Biochemist: What are we starting from, and how does it sit on the target?

The target is large ribosomal subunit protein uL23 from an Anaerolineae bacterium: MNIYDVILRPITTEKVYRLRPEGKYAFEVAPKANKHEVKAAVEKAFEVNVVAVNMINIPPKRRRVGRRWIVSQPQRRKAIVKLAAGQSIRALETA

The starting binder is a nanobody: QVQLQESGGGLVQPGGSLRLSCAASGRFRSIIYASWFRQAPGKEREFVAVAPRRYGFTFYADSVQGRFTVSRDDAKNTVYLQMNSLKPEDTAVYYCAIEVRDYDGEDPYYWGQGTQVTVSS

Predicted complex (target, then binder):
């Protein structure tokens, strides 16, 4: 997968911001991205060292339209990355 | 000392556009990262967009994806946020935040004072 297509956006919810003191950051990533691609993409984009990646799959959702079921939300994938000690992505921090 | 000056905010109707500017002045070598944040009344400051120095890695919060575009003019030490298709939910004070490369081998991080954007009928 093209390294520039791996990371879709940072996740910026309050729950995720509470992980920042632990050196952890969350991203929505391409549904087909694996943890090795995420590590490489985060390291290249932000010039940091990633020591762990936890992948989270969000299954697709369906809804009814007439007599049919359709996919209303496609499968999504999130990643929580942990940076090497002493590193941060200050561009994503609110303070 | 580096100072950031945001401008370009104001009152706009839903569906309208604004272009925010953030000009960095003072003694530094270059801008490393440039980010935009916003804070709506009674809410915490939230991430909007980031333009890292390396081209091809521009990221946006989900709520603004496809409507906002961040850009940089390094010759003018200025960062821009083009905001299109504005919604009442975009009403907030917008802050720029810039990490610079200084002459002392440090990479200090600065915040602007904020500029008000109001989207209302």
């Amino acid at each position: 997968m093209n390294i520039y297509d791996v990371i879709l956006r940072p996740i910026t919810t309050e729950k995720v911001y509470r992980l920042r003191p632990e050196g952890k950051y969350a991203f929505e990533v391409a549904p087909k991205a694996n943890k090795h691609e995420v590590k490489a993409a985060v390291e290249k984009a932000f010039e940091v060292n990633v020591v762990a990646v936890n992948m989270i799959n969000i299954p697709p959702k369906r809804r009814r339209v007439g007599r049919r079921w359709i996919v209303s939300q496609p499968q999504r994938r999130k990643a929580i990355v942990k940076l090497a000690a002493g590193q941060s992505i200050r561009a994503l921090e609110t303070a | 000392q580096v100072q950031l000056q945001e401008s370009g905010g104001g009152l706009v109707q839903p569906g309208g556009s604004l272009r925010l500017s953030c000009a960095a002045s003072g003694r530094f070598r270059s801008i490393i990262y440039a980010s935009w944040f916003r804070q709506a009344p009674g809410k915490e400051r939230e991430f909007v967009a980031v333009a890292p120095r390396r081209y091809g890695f521009t990221f946006y919060a989900d709520s603004v994806q496809g409507r906002f575009t961040v850009s940089r003019d390094d010759a003018k030490n200025t960062v821009y946020l083009q905001m299109n298709s504005l919604k009442p939910e975009d009403t907030a004070v917008y802050y720029c935040a810039i990490e610079v490369r200084d002459y002392d081998g440090e990479d200090p991080y600065y915040w602007g004072q904020g500029t008000q954007v109001t989207v209302s009928s």

Structural biologist: All the structures and binding outcomes here are computed, not measured. Numbering runs sequentially along each chain, without an antibody scheme. The binder's CDR2 residues Phe57 and Phe59 cover a largely nonpolar target patch around Ala45. Framework residues Phe37 and Phe47 rest against target Leu92, CDR1 meets target Ala91, and CDR3 gathers around target Arg90.

Biochemist: The first variant changes tyrosine 109 to glutamate in CDR3. The tyrosine lies against target Arg90 and hydrogen-bonds to its backbone. How does it compare with the start?

Structural biologist: It is predicted to underperform, so the starting design remains the current lead. No reliable binding pose emerges. Glutamate could in principle pair with arginine, but charge apparently cannot replace the ring's packing and the hydroxyl's hydrogen bond.

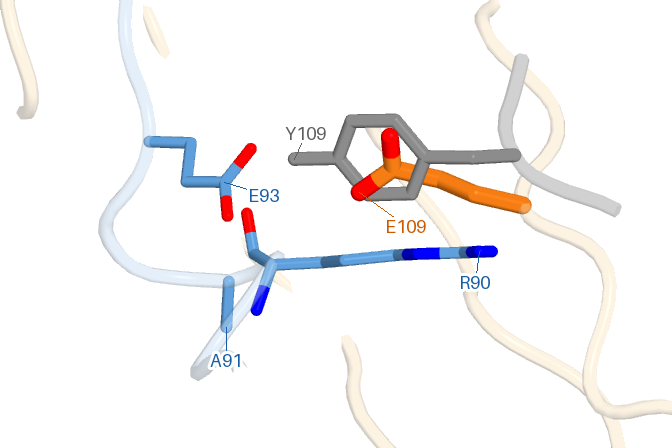
Tyrosine 109 to glutamate, with the old side chain gray, the new one orange, and target Arg90, Ala91 and Glu93 blue. The close-ups each come from a single predicted structure, whose polar contacts are dashed; only those that persist from model to model count as bonds in the text.

Biochemist: In CDR2, Gly56 only grazes target Tyr4. How does glycine 56 to tyrosine change affinity?

Structural biologist: Predicted affinity is about the same, so glycine stays. The new ring does lie against Tyr4, but that contact seems to bring little net benefit.

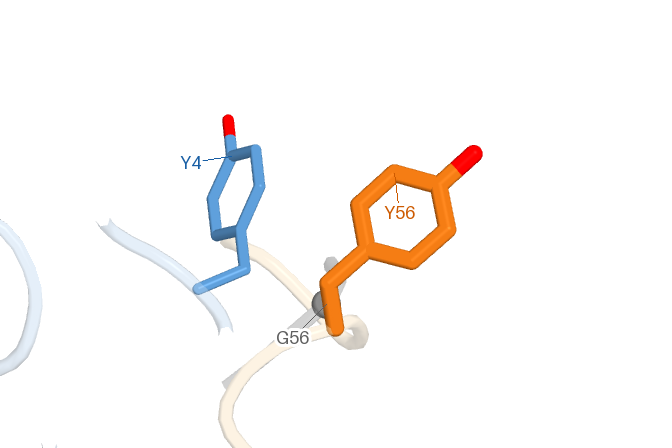
Glycine 56 to tyrosine, beside target Tyr4.

Biochemist: Its neighbor Phe57 contacts target Tyr4, Lys44 and Ala45. How does phenylalanine 57 to glutamate rank against the current lead?

Structural biologist: The lead is predicted to bind far more strongly, and the variant cannot be placed with confidence. Putting a charge where a ring covers nonpolar surface probably sacrifices packing and strips water from the carboxylate.

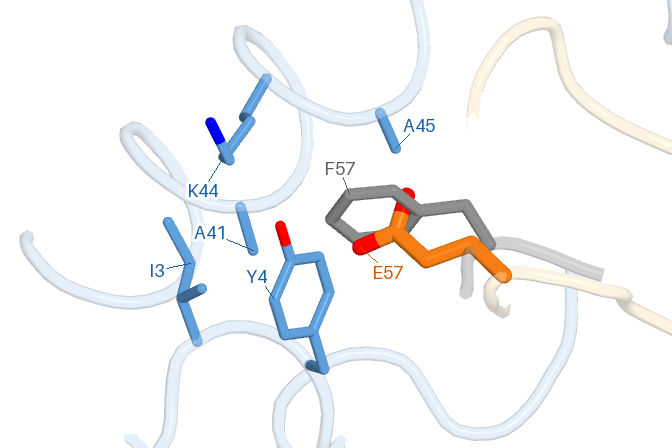
Phenylalanine 57 to glutamate, near target Tyr4, Lys44 and Ala45.

Biochemist: Binder Phe59 sits among target Ile7, Pro10, Ala45 and Phe46, while binder Tyr109 meets target Arg90. Does phenylalanine 59 to aspartate, with tyrosine 109 to tryptophan, make the binder less effective?

Structural biologist: Yes, far less effective in the prediction, with no dependable pose. A carboxylate in that hydrophobic pocket is a plausible cause, though the two substitutions cannot be separated here.

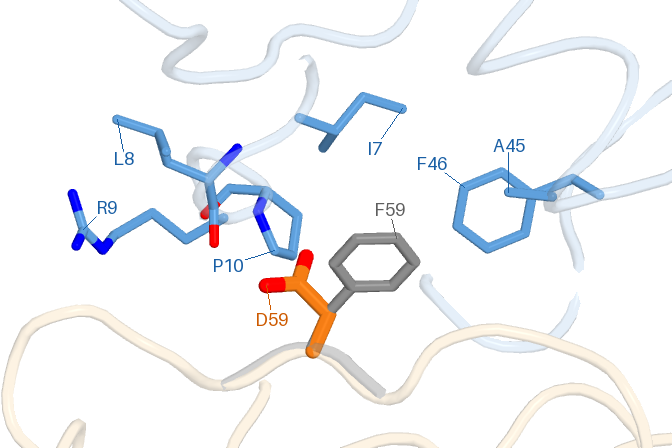
Phenylalanine 59 to aspartate, overlaid on the earlier pose, with target Ile7, Pro10, Ala45 and Phe46.

Biochemist: How does phenylalanine 59 to valine perform on its own in that pocket?

Structural biologist: It is predicted to fall far short of the lead, and its placement is uncertain. Valine is nonpolar too, which suggests that the side chain also needs enough reach to fill the space.

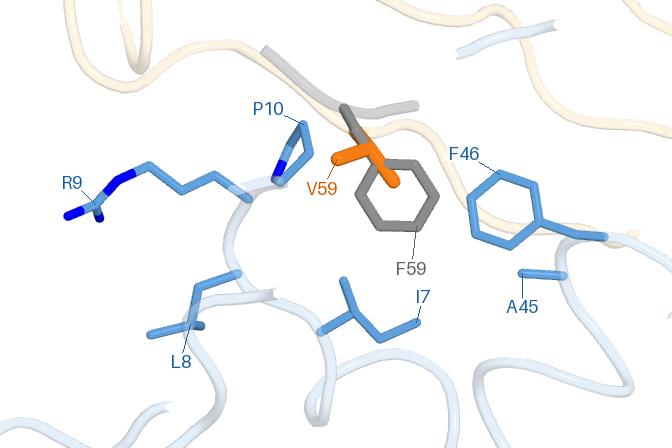
Phenylalanine 59 to valine, among target Ile7, Pro10, Ala45 and Phe46.

Biochemist: Back at the ring covering target Tyr4, Lys44 and Ala45, what does phenylalanine 57 to histidine do to affinity?

Structural biologist: Computed affinity is essentially unchanged, and phenylalanine stays. Histidine only brushes Tyr4, but binder Tyr55 now settles against all three target residues. That neighbor may be compensating, so the patch could still need an aromatic cover.

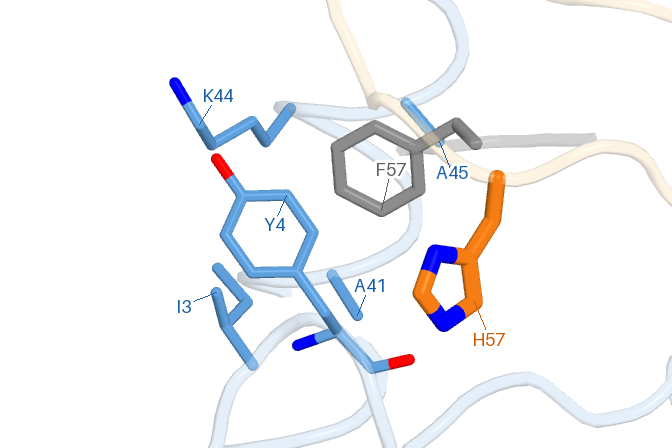
Phenylalanine 57 to histidine, near target Tyr4, Lys44 and Ala45.

Biochemist: Take phenylalanine 59 to alanine, in the pocket by target Pro10, with tyrosine 109 to asparagine, against target Arg90. Which binds more strongly, variant or lead?

Structural biologist: The lead, by a wide predicted margin. The variant has no well-defined pose. Removing both rings probably takes packing from two separate parts of the interface, though each one's share is unknown.

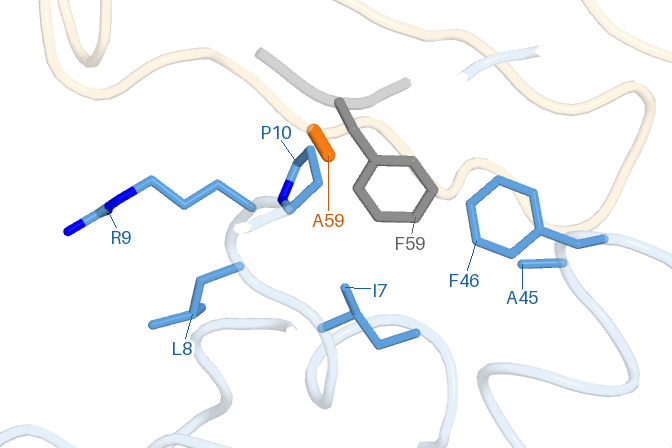
Phenylalanine 59 to alanine, with target Ile7, Pro10, Ala45 and Phe46.

Biochemist: In CDR1, Tyr33 touches target Phe46 and Ala91 and hydrogen-bonds to the Phe46 backbone. Does tyrosine 33 to tryptophan make the binder less effective?

Structural biologist: No, it is predicted to be more effective, and it becomes the current lead. Tryptophan gives up the Phe46 contacts and lies against target Arg90 and Ala91. Its broader ring may suit the long arginine side chain well enough to outweigh the lost hydrogen bond.

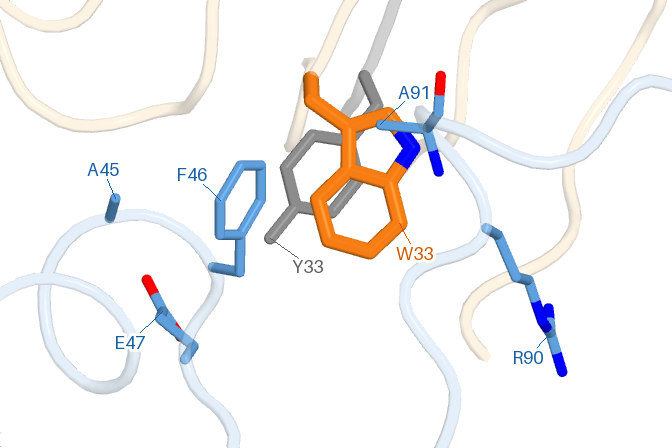
Tyrosine 33 to tryptophan, with target Phe46, Arg90 and Ala91.

Biochemist: In this lead, Tyr55 in CDR2 skims target Tyr4, and Glu99 in CDR3 forms a salt bridge with target Arg90. How does tyrosine 55 to phenylalanine plus glutamate 99 to arginine compare?

Structural biologist: It is expected to underperform badly. Binder Phe55 rests on target Tyr4 and Lys44, but binder Arg99 finds no stable partner. Replacing a salt bridge with a like charge is the likelier cause, although the pair does not isolate it.

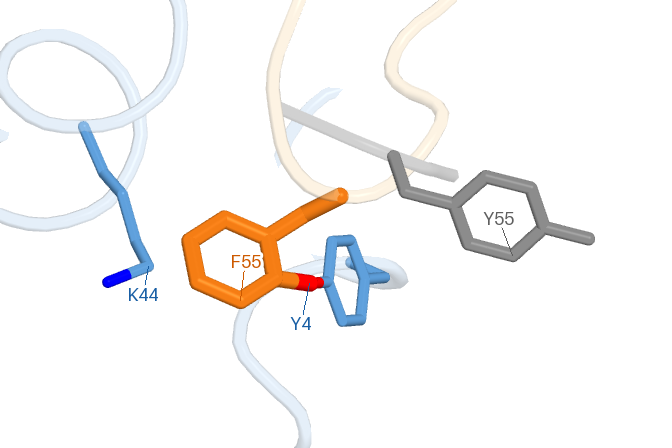
Tyrosine 55 to phenylalanine, beside target Tyr4 and Lys44.

Biochemist: How does phenylalanine 59 to glutamine, at the contact with target Ile7, Pro10, Ala45 and Phe46, affect affinity?

Structural biologist: Predicted affinity drops sharply, and no convincing complex results. Glutamine has length, but its polar amide is probably a poor match for those nonpolar walls.

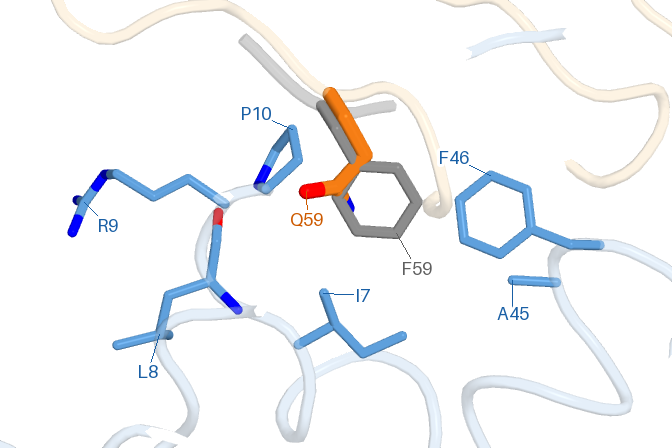
Phenylalanine 59 to glutamine, among target Ile7, Pro10, Ala45 and Phe46.

Biochemist: Where does phenylalanine 59 to proline, in the same pocket, rank against the lead?

Structural biologist: The lead is far stronger in the prediction, and the variant's position is unresolved. Proline's small ring probably leaves the pocket unfilled, and its constrained backbone may also distort the binder's strand.

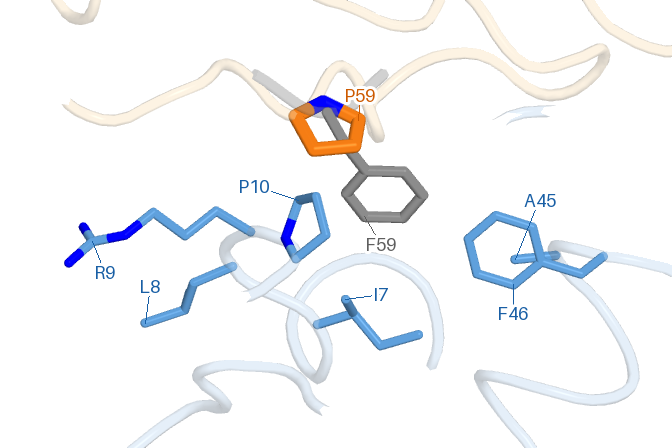
Phenylalanine 59 to proline, facing target Ile7, Pro10, Ala45 and Phe46.

Biochemist: Val50 in CDR2 hardly reaches target Ala91 and Leu92. Does valine 50 to phenylalanine, with phenylalanine 59 to isoleucine in the pocket, weaken the binder?

Structural biologist: Yes, it is predicted to be weaker. Binder Phe50 meets target Phe46 and Ala91, and binder Ile59 contacts target Ile7, Arg9, Pro10 and Phe46. Binder Phe57 gains target Ile3, while binder Phe47 loses target Thr12. The two new side chains may replace the original ring's fit only in part.

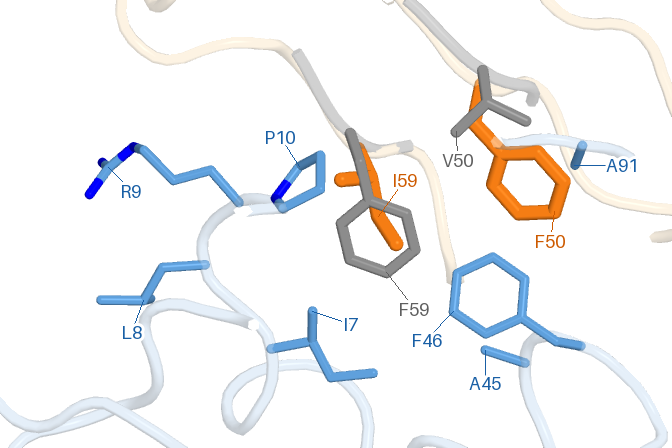
Phenylalanine 59 to isoleucine and valine 50 to phenylalanine, with target Ile7, Pro10, Phe46 and Ala91.

Biochemist: Target Arg90 pairs with binder Glu99 and leans on binder Tyr109. How does glutamate 99 to tryptophan with tyrosine 109 to phenylalanine fare?

Structural biologist: It is predicted to do far worse than the lead, without a trustworthy pose. Losing the salt bridge is again a reasonable suspect, but the added bulk or missing hydroxyl could contribute.

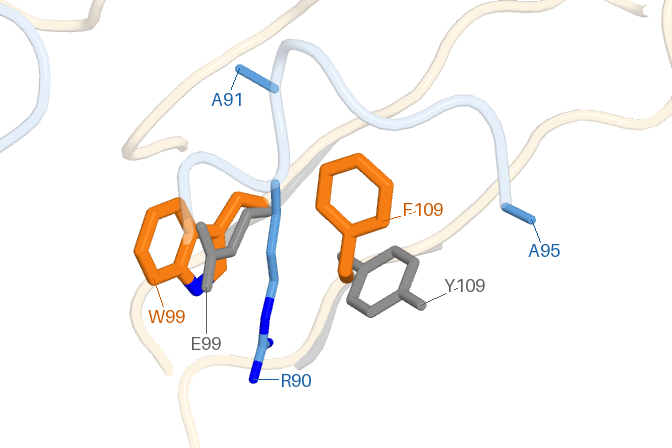
Glutamate 99 to tryptophan and tyrosine 109 to phenylalanine, overlaid on the earlier pose, with target Arg90, Ala91 and Ala95.

Biochemist: Ser35 in CDR1 hydrogen-bonds to the backbone of target Ala91. How does serine 35 to phenylalanine change affinity?

Structural biologist: It greatly lowers computed affinity, and the binder has no clear placement. The target backbone comes close here, so a large ring probably crowds it as well as removing the hydrogen bond.

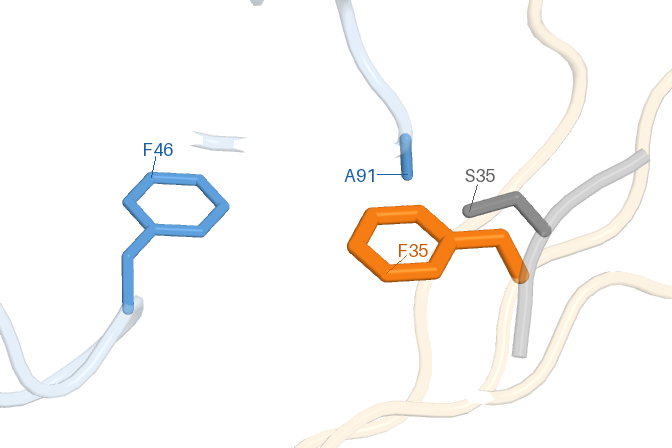
Serine 35 to phenylalanine, near target Phe46 and Ala91.

Biochemist: Binder Trp33 lies on target Arg90 and Ala91, and Arg54 in CDR2 just reaches target Lys44. How does tryptophan 33 to isoleucine with arginine 54 to lysine rank?

Structural biologist: The lead is predicted to bind more strongly. Binder Ile33 touches target Phe46 and Ala91, and binder Lys54 rests on target Lys44. Binder Ser35 and Pro52 gain packing against target Ala91 and Phe46 respectively, and binder Arg101 forms a salt bridge with target Glu47. Those gains do not explain the decline; perhaps losing the ring against Arg90 outweighs them.

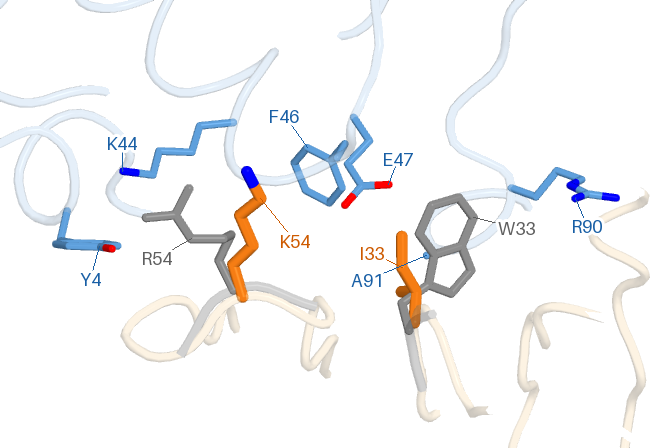
Tryptophan 33 to isoleucine and arginine 54 to lysine, with target Lys44, Phe46, Arg90 and Ala91.

Biochemist: Does serine 35 to isoleucine, at the hydrogen bond to target Ala91, leave the binder less effective?

Structural biologist: Yes, the predicted loss is large, and the pose is uncertain. Isoleucine's side chain cannot hydrogen-bond, and its branching probably needs more room than is available.

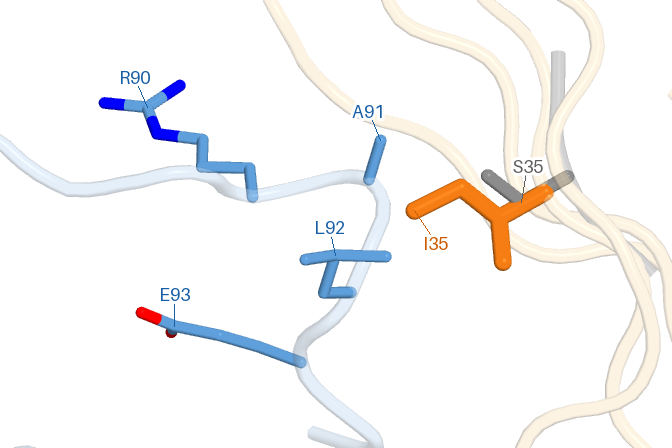
Serine 35 to isoleucine, overlaid on the earlier pose, with target Arg90, Ala91 and Leu92.

Biochemist: And how does serine 35 to asparagine compare, at that same backbone contact?

Structural biologist: It too is predicted to fall far below the lead, with no settled pose. Asparagine can donate hydrogen bonds, so polarity alone seems insufficient. Serine's small size and geometry probably matter.

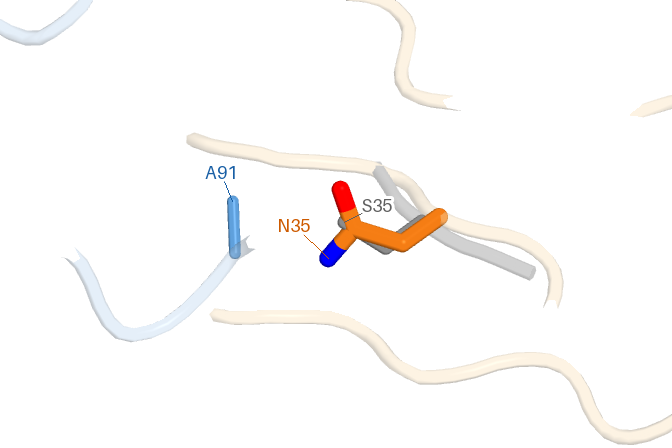
Serine 35 to asparagine, beside target Ala91.

Biochemist: Binder Tyr55 makes only glancing contact with target Tyr4. What does tyrosine 55 to methionine do to affinity?

Structural biologist: It raises predicted affinity, so Met55 joins Trp33 in the current lead. Methionine also only grazes Tyr4, so its own contacts do not explain the gain. Binder Arg54 now rests against target Lys44, which may reflect a small adjustment of the loop.

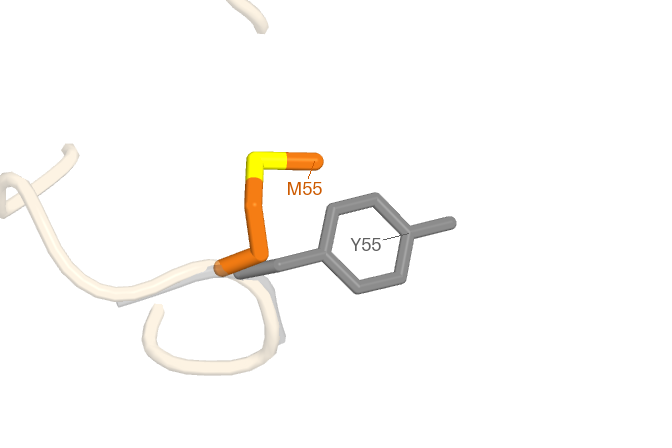
Tyrosine 55 to methionine, with no target residue close enough to be drawn.

Biochemist: In CDR2, Pro52 scarcely meets target Ala45 and Phe46, while Arg54 puts its positive charge beside that of target Lys44. Which is stronger, the lead or a variant with proline 52 to valine and arginine 54 to tyrosine?

Structural biologist: The variant is predicted to be stronger and becomes the lead. Valine fits against Ala45 and Phe46, and tyrosine keeps the Lys44 contact without the like charge. Better packing and less repulsion could both help, but neither substitution can be credited alone.

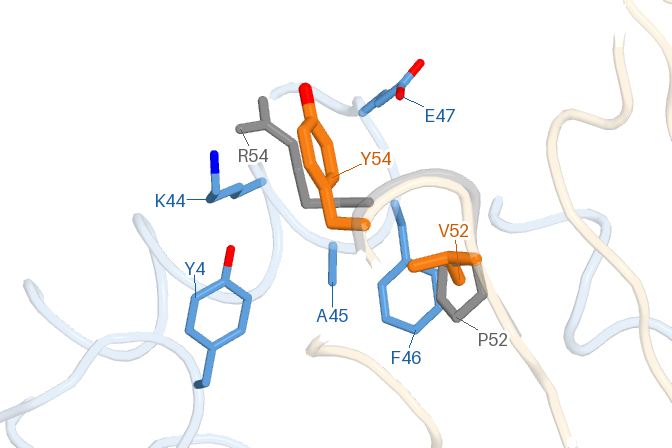
Arginine 54 to tyrosine and proline 52 to valine, with target Lys44, Ala45 and Phe46.

Biochemist: Which design comes out best overall?

Structural biologist: The one combining tyrosine 33 to tryptophan, proline 52 to valine, arginine 54 to tyrosine and tyrosine 55 to methionine. It is predicted to bind far better than the start, with a confidently modelled interface.

Its sequence is: QVQLQESGGGLVQPGGSLRLSCAASGRFRSIIWASWFRQAPGKEREFVAVAVRYMGFTFYADSVQGRFTVSRDDAKNTVYLQMNSLKPEDTAVYYCAIEVRDYDGEDPYYWGQGTQVTVSS

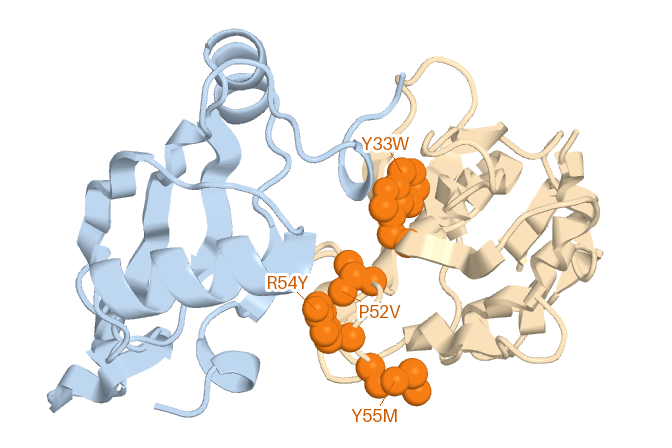
The whole final complex, with the target pale blue, the binder pale orange, and side chains that differ from the start as orange spheres.

Biochemist: So what does this target want from a binder?

Structural biologist: The predictions favor aromatic cover of its nonpolar patch: binder Phe59 among target Ile7, Pro10, Ala45 and Phe46, and binder Phe57 over target Tyr4 and Lys44. Histidine is tolerated at position 57, though only seen with Tyr55 alongside. Nearby, they favor the binder's uncharged Val52 and Tyr54 as a pair, and a flexible methionine at 55.

Around target Arg90 and Ala91, they favor a broad ring at binder position 33, a small hydrogen-bonding serine at 35 and tyrosine at 109. Glutamate at 99 also looks useful, though that rests on paired substitutions. The framework adds packing from Phe37, Phe47 and Trp111 and a salt bridge from Asp62 to target Arg9, all untested by substitution.

The predictions disfavor smaller or polar residues at binder position 59, larger ones at 35, glutamate at 57 or 109, and probably any loss of the negative charge facing target Arg90.